The target is a FAS1-like dehydratase domain-containing protein from Halobacteria.

Target sequence: MPERSLAELEAMVGTSRTVVDGFRVEAGKVAEFARAIGCESPVYYDEDAANAAGLEGIPAPTTFLRTSVFPRYRREGADRDPVFDLGFDAAREVHGEHAFEFERSIYVGETLTGTATLVDVYEREGTDGTMTLAVQELEYATESGEPVATEEMTVIELPERDTTEGDS

Starting minibinder sequence: MIIRRRYLYEYTDEDGDVVRVRVEIERNEDTGTLKLRFTPDTETPESLWTPDNFELLLLFLLSPDPSADPDNVKLLGVEEEIEN

Predicted starting complex, target first:
Amino acid sequence: MPERSLAELEAMVGTSRTVVDGFRVEAGKVAEFARAIGCESPVYYDEDAANAAGLEGIPAPTTFLRTSVFPRYRREGADRDPVFDLGFDAAREVHGEHAFEFERSIYVGETLTGTATLVDVYEREGTDGTMTLAVQELEYATESGEPVATEEMTVIELPERDTTEGDS
Amino acid sequence: MIIRRRYLYEYTDEDGDVVRVRVEIERNEDTGTLKLRFTPDTETPESLWTPDNFELLLLFLLSPDPSADPDNVKLLGVEEEIEN
């Protein structure tokens, strides 16, 4: 028997919740992240260098935004998941498409809120049977409500395997 | 002017499993808008689209510095399209 019906999942479509609350873009974190991913430009490390390059301040690398959902940046006591309680089996959960759109650079000193919306749920036939797909959108905005970026991600529950101990 | 680049990357994990991801990056030079899209390649088995494999590629491939070249990530192909 399926863990959740498609109808139950479809009833969640269109619901929203705050999943990033008060994420501060900090200079030290930006510098450590930039170093870890090999960004060599001085604009990520030095405000005077960023200003000399015509930037409003030290910009966060685009990939830095993902740290907003890392467990250590979440609210105290909320180190469990996730955007929505889909009832997916974690052992069979995988990621599909992932997309970002940035309206502008995000700078050190900004504080962001992220609101997630479950956009769609549907089934698709995969290699080993029916997959259930959930499309989630995460909109980031400043404290004043200015939208700065959106993130769209598809999470997938793979079909349950009957005899999967490596046998064909 | 809109510049689109499409990349095919290959990541080999510590177990030797191969994951391929298509990356499309679109820059609108008039507005400054940046769009990125990551799609697991259809030849990669769905079971390998794990969060660990995908998150590593996502973090490194979303870097605004394309000169980054992690040891276990290979660029297999690139296409460019310019729309005026």
């Amino acid at each position: 028997m399926p863990e959740r019906s498609l109808a139950e999942l479809e009833a969640m479509v269109g619901t929203s919740r705050t999943v990033v609350d008060g994420f501060r873009v900090e200079a030290g974190k930006v510098a450590e992240f930039a170093r870890a991913i090999g960004c060599e430009s001085p604009v990520y490390y030095d405000e005077d260098a960023a200003n000399a390059a015509g930037l409003e301040g030290i910009p966060a690398p685009t990939t830095f935004l993902r740290t907003s959902v890392f467990p250590r940046y979440r609210r105290e006591g909320a180190d469990r998941d996730p955007v929505f309680d889909l009832g997916f089996d974690a052992a069979r959960e995988v990621h599909g498409e992932h997309a970002f759109e940035f309206e502008r650079s995000i700078y050190v000193g900004e504080t962001l809120t992220g609101t997630a919306t479950l956009v769609d749920v549907y089934e698709r036939e995969g290699t080993d049977g029916t997959m259930t797909l959930a499309v989630q959108e995460l909109e980031y905005a400043t404290e004043s409500g200015e939208p700065v970026a959106t993130e769209e991600m598809t999470v997938i529950e793979l079909p349950e395997r009957d005899t999967t101990e490596g046998d064909s | 002017m809109i510049i689109r680049r499409r990349y095919l990357y290959e990541y080999t994990d510590e177990d030797g499993d191969v994951v391929r991801v298509r990356v499309e990056i679109e820059r609108n030079e008039d507005t400054g808008t940046l769009k990125l899209r990551f799609t697991p390649d259809t030849e990669t088995p769905e079971s390998l689209w794990t969060p660990d494999n995908f998150e590593l590629l996502l973090l490194f491939l979303l870097s605004p510095d394309p000169s980054a070249d992690p040891d276990n990530v290979k660029l297999l192909g690139v296409e460019e399209e310019i729309e005026n």

All structures here are computer models, and every effect on binding is predicted from them rather than measured.

The first mutant, F60Y + D65F, scores about level with the starting design. The binder's F60, in its first helix, rests against target I37, and D65, in the following loop, against target C39. Neither replacement keeps a steady contact, which suggests these two interactions contribute little. The starting design stays.

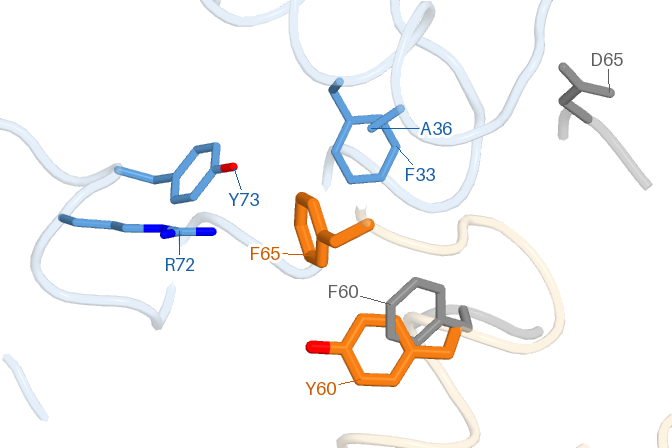
F60Y + D65F near target F33, A36, R72 and Y73, with old side chains in gray, new ones in orange and target residues in blue. Each close-up shows one of several predicted models, with close polar atoms joined by dashes; the text goes by what most predictions agree on, which may be fewer bonds.

With F54M + L58M, both in that helix, the modelled interaction gets stronger. F54 lay against target H95 and H98, whereas M54 touches only H95. M58 keeps the leucine's contact with H98 and also reaches target F100, while the binder's E55 gains a salt bridge to target R66. Flexible methionines may let the helix settle more comfortably, though neither can be credited alone. This becomes the best design so far.

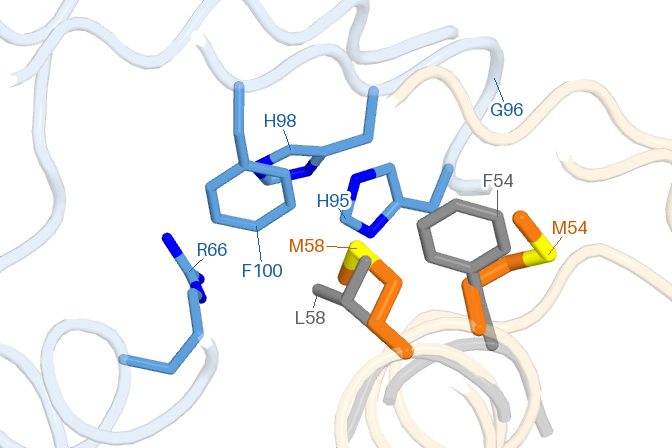
F54M + L58M with target R66, H95, H98 and F100.

S47M scores far below that design. The loop serine only grazes target V94 and L158, and methionine finds no lasting partner. Other contacts disappear: binder R37 no longer packs against target E97, nor E46 against M131, nor W49 against I156. The larger side chain may disturb how this loop lies on the target.

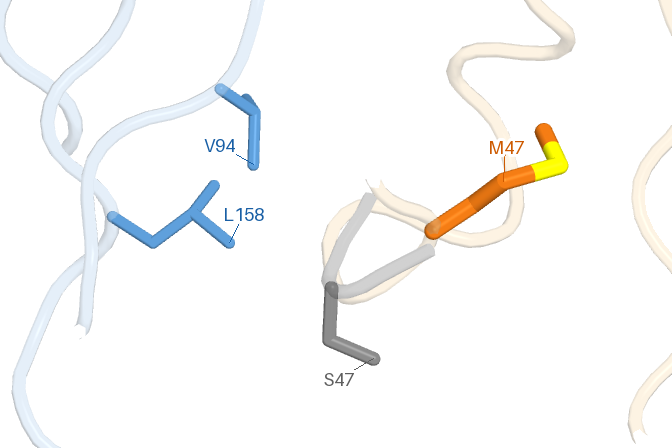
S47M beside target V94 and L158.

W49V + M58S is also predicted to bind much more weakly. The binder's W49 covers target V94 and I156, and its backbone forms a hydrogen bond with that of H95. Valine merely brushes V94 and H95. Serine at 58 loses target H98 and F100, and the bridge from E55 to target R66 goes too. Shrinking two large hydrophobic side chains probably leaves too much surface uncovered.

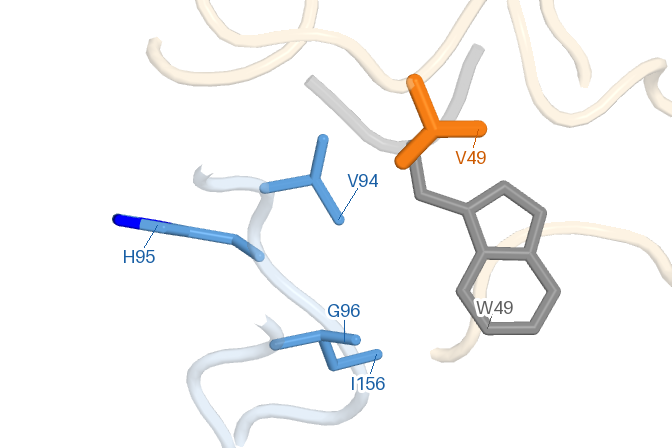
W49V with target V94, H95, G96 and I156.

P64L gives a poorer predicted binder. The proline, in the loop after the helix, lightly touches target I37 and G38, and leucine makes no steady contact. Since so little contact is lost, proline's value may lie in restricting the shape of the backbone.

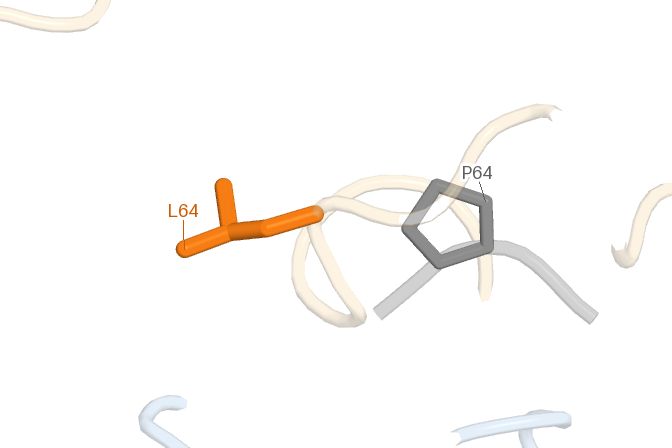
P64L, with no target residue close enough to be drawn.

M58Y leaves the modelled interaction essentially unchanged. Tyrosine gives up methionine's contact with target F100 but both packs against H98 and hydrogen-bonds to it, while binder P51 picks up target H95. The site seems able to accommodate a large aromatic residue. With no clear gain, M58 stays.

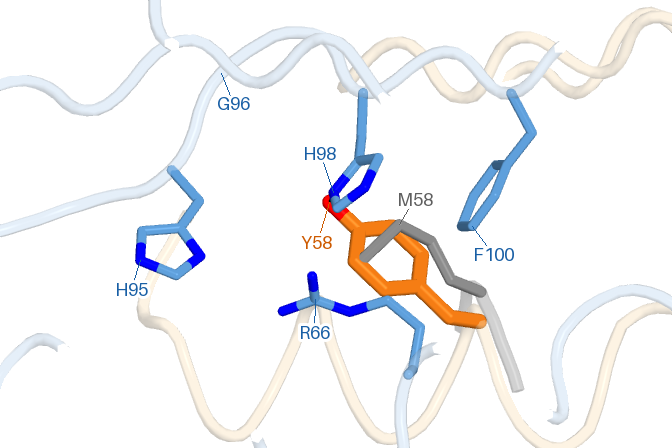
M58Y among target R66, H95, H98 and F100.

T39R + W49D scores far below the best design so far. On the binder's third strand, arginine replaces threonine's hydrogen bond to target E97 with a salt bridge, which is chemically reasonable. Aspartate at 49, however, hardly reaches target V94 and loses both I156 and the backbone bond to H95. A short, charged side chain is a poor match for that hydrophobic patch, so losing tryptophan is the likelier cause, although the pair cannot be separated.

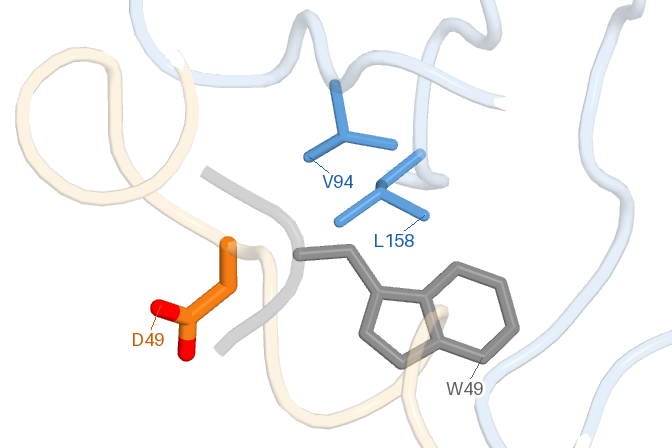
W49D near target V94 and L158.

For L62Y, predicted binding is about the same as before. The leucine, just past the binder's helix, sits against target T63, while tyrosine leans on target I37 instead. One packing contact apparently substitutes for another, and leucine is retained.

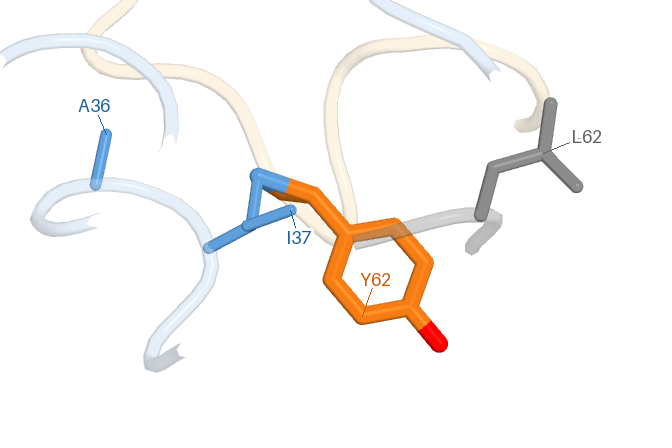
L62Y next to target A36 and I37.

S63N is predicted to bind more tightly. In the same loop, serine packs against target I37, whereas asparagine only skims I37 and C39. Meanwhile, the contact with target F100 passes from the binder's M58 to its L62. The direct contacts do not explain the gain, though asparagine may favor a loop shape that seats L62 better. N63 joins the two methionines in the best design so far.

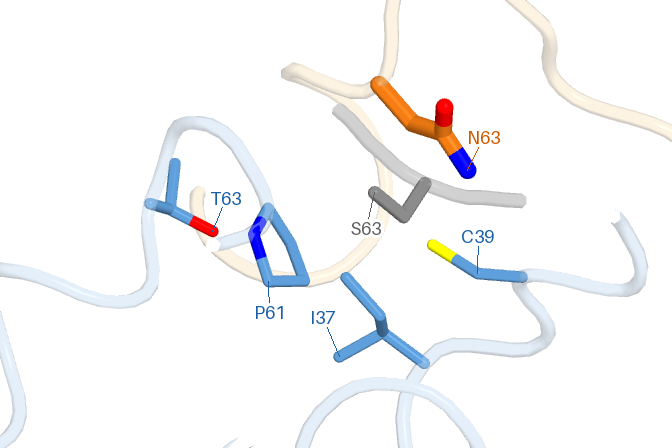
S63N with target I37, C39, P61 and T63.

The modelled interaction weakens with L59P + L62Y. The binder's L59 touches target F33, R66 and F70, and its backbone hydrogen-bonds to target T63. Proline keeps only F33 and adds I37. Tyrosine at 62 rests on target T62 but loses leucine's backbone bond to it, along with the packing on T63 and F100. L62Y alone was neutral before N63 arrived, so suspicion falls on proline, which often distorts helices.

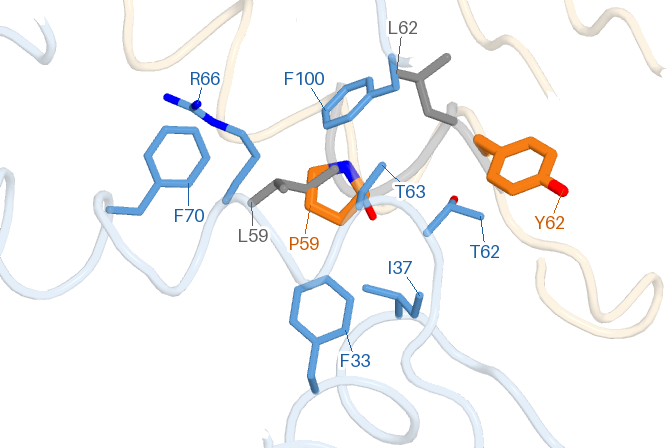
L59P + L62Y among target F33, I37, T62, T63, R66, F70 and F100.

M54L + F60M is a poorer predicted binder too. Leucine at 54 still meets target H95, but methionine at 60 loses phenylalanine's contact with target I37, and binder L62 slips off target F100. The I37 contact was lost without a net penalty in the first mutant, so it is an uncertain explanation, and either mutation could be responsible.

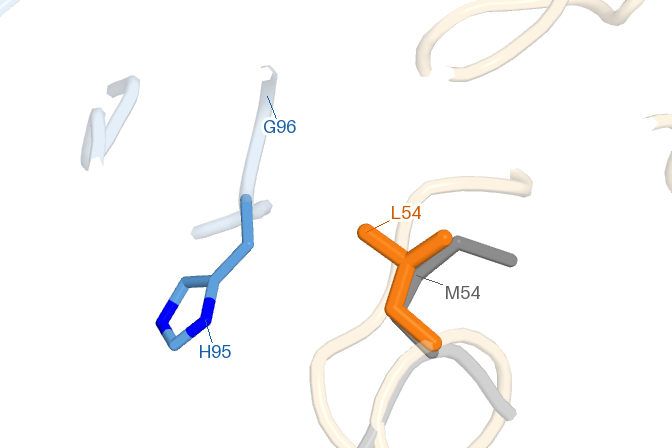
M54L beside target H95 and G96.

P40R + P64L scores far lower. The binder's P40 ends its third strand against target G96, and arginine makes only glancing contact with G96 and H95. Leucine at 64 loses the contact proline now has with target T62. The whole binder shifts, separating T39 from target E97 and W49 from target V94. P64L was already unfavorable alone, and removing another proline may loosen the backbone further.

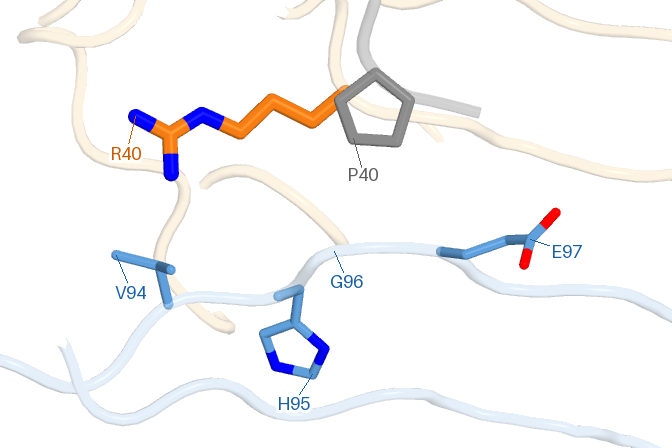
P40R near target V94, H95, G96 and E97.

E46L + D52G strengthens the modelled interaction. Glutamate at loop position 46 touches target M131, and leucine reaches both M131 and L158, putting a hydrophobic side chain against hydrophobic partners. Helix position 52 has no steady target contact as either aspartate or glycine. Binder P51 gains target H95 and M58 gains T63, while L36 loses its packing on F100. Leucine offers the more visible explanation, but glycine could help indirectly. Both are carried into the best design so far.

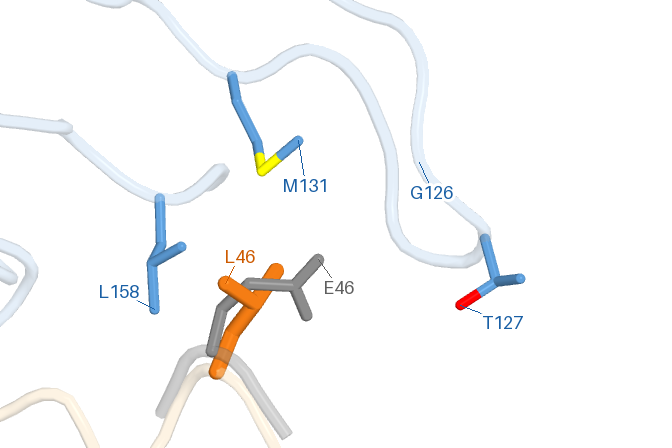
E46L with target G126, T127, M131 and L158.

L62D is a much poorer predicted binder. Leucine packs against target T63 and F100, with a backbone hydrogen bond to target T62, and aspartate holds none of these. The binder moves, also breaking the bond from T39 to target E97 and pulling W49 off V94 and G96. Since tyrosine was tolerated earlier, this position seems to need an uncharged side chain with a sizeable nonpolar surface.

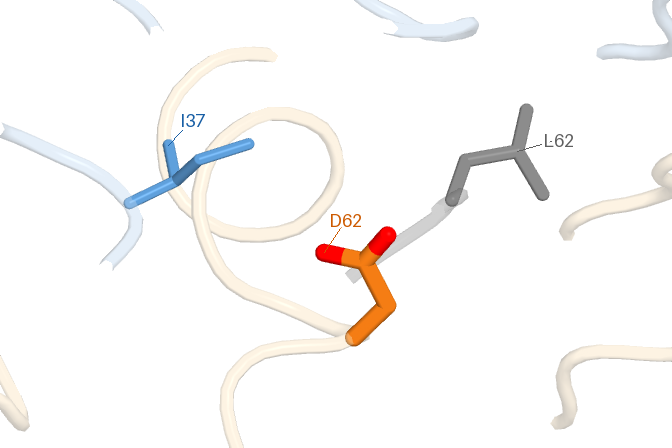
L62D near target I37.

A68K scores far below the best design so far. The loop alanine scarcely meets target G38 and E40, while lysine forms a salt bridge with E40. Binder L36, F38 and M58 also gain contact with target F100, but W49 loses its packing on target V94, G96 and I156. The new contacts may come at the expense of a more valuable one elsewhere.

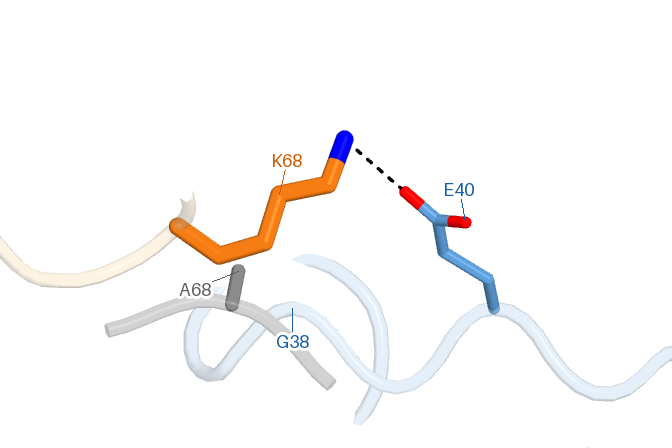
A68K beside target G38 and E40.

Predicted binding also becomes much weaker with L8Y. Neither residue at this position, on the binder's first strand, steadily touches the target. The helix's contacts rearrange: P51 leaves target H95, M58 trades T63 for F100, and E55 gains F70. These changes do not readily explain so large a drop, and the effect may act through the binder's own fold.

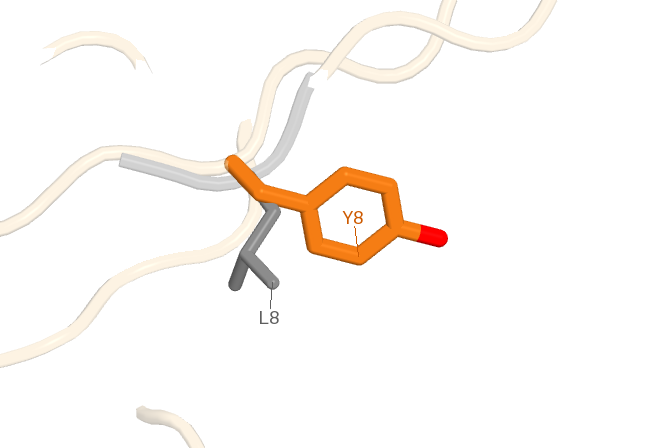
L8Y, with no target residue near enough to be drawn.

S47E + E55Q is predicted to bind far more weakly. Serine at 47 has no steady contact, but glutamate brings a negative charge close to target D128. Glutamine at 55 packs against target F70 and gives up the salt bridge to R66, which binder M58 also stops touching. Adding a likely repulsion while removing an attraction could account for the loss, though their shares are unknown.

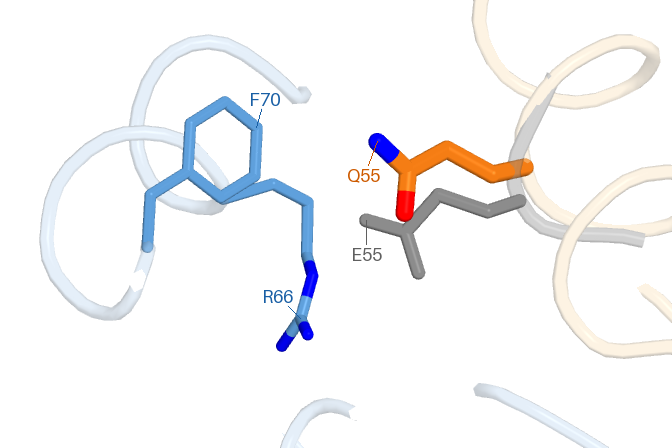
E55Q with target R66 and F70.

The best design overall carries E46L + D52G + F54M + L58M + S63N and scores far above the start, with a confidently predicted interface.

Final sequence: MIIRRRYLYEYTDEDGDVVRVRVEIERNEDTGTLKLRFTPDTETPLSLWTPGNMELLMLFLLNPDPSADPDNVKLLGVEEEIEN

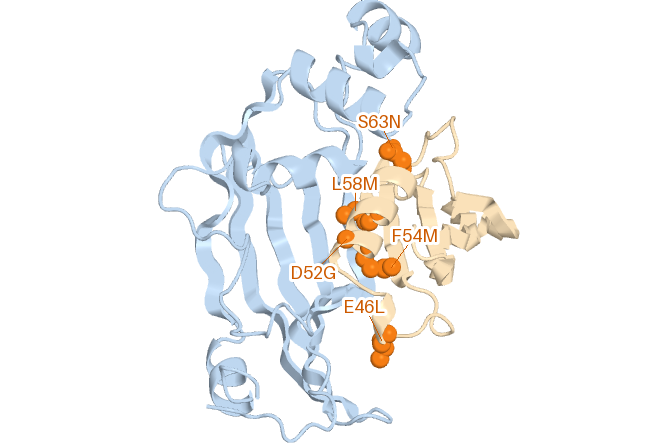
The final complex, with the target in pale blue, the binder in pale orange and the side chains that differ from the start as orange spheres.

For this target, the predictions favor a binder that pairs a strand with the target's own. Binder L34, L36 and F38 make backbone hydrogen bonds to target F102, F100 and H98, while R37 and T39 supply a positive charge and a hydrogen bond for target E97. In the following loop, the models prefer large hydrophobic residues: leucine at 46 for target M131 and L158, and tryptophan at 49 for target V94 and I156.

Along the binder's helix, the favored combination has methionine at 54 against target H95, methionine or tyrosine at 58 against H98, glutamate at 55 facing R66, and leucine at 59 against F33. Just beyond it, the models favor leucine at 62 reaching target F100, asparagine at 63 and proline at 64.

The predictions argue against small or charged replacements for the hydrophobic anchors at 49, 58 and 62, against proline at 59, and against enlarging S47 or losing P40, although several of these were tested only in pairs. They also favor leaving L8 and A68 alone: a residue away from the interface can still matter, and a new salt bridge need not improve predicted binding.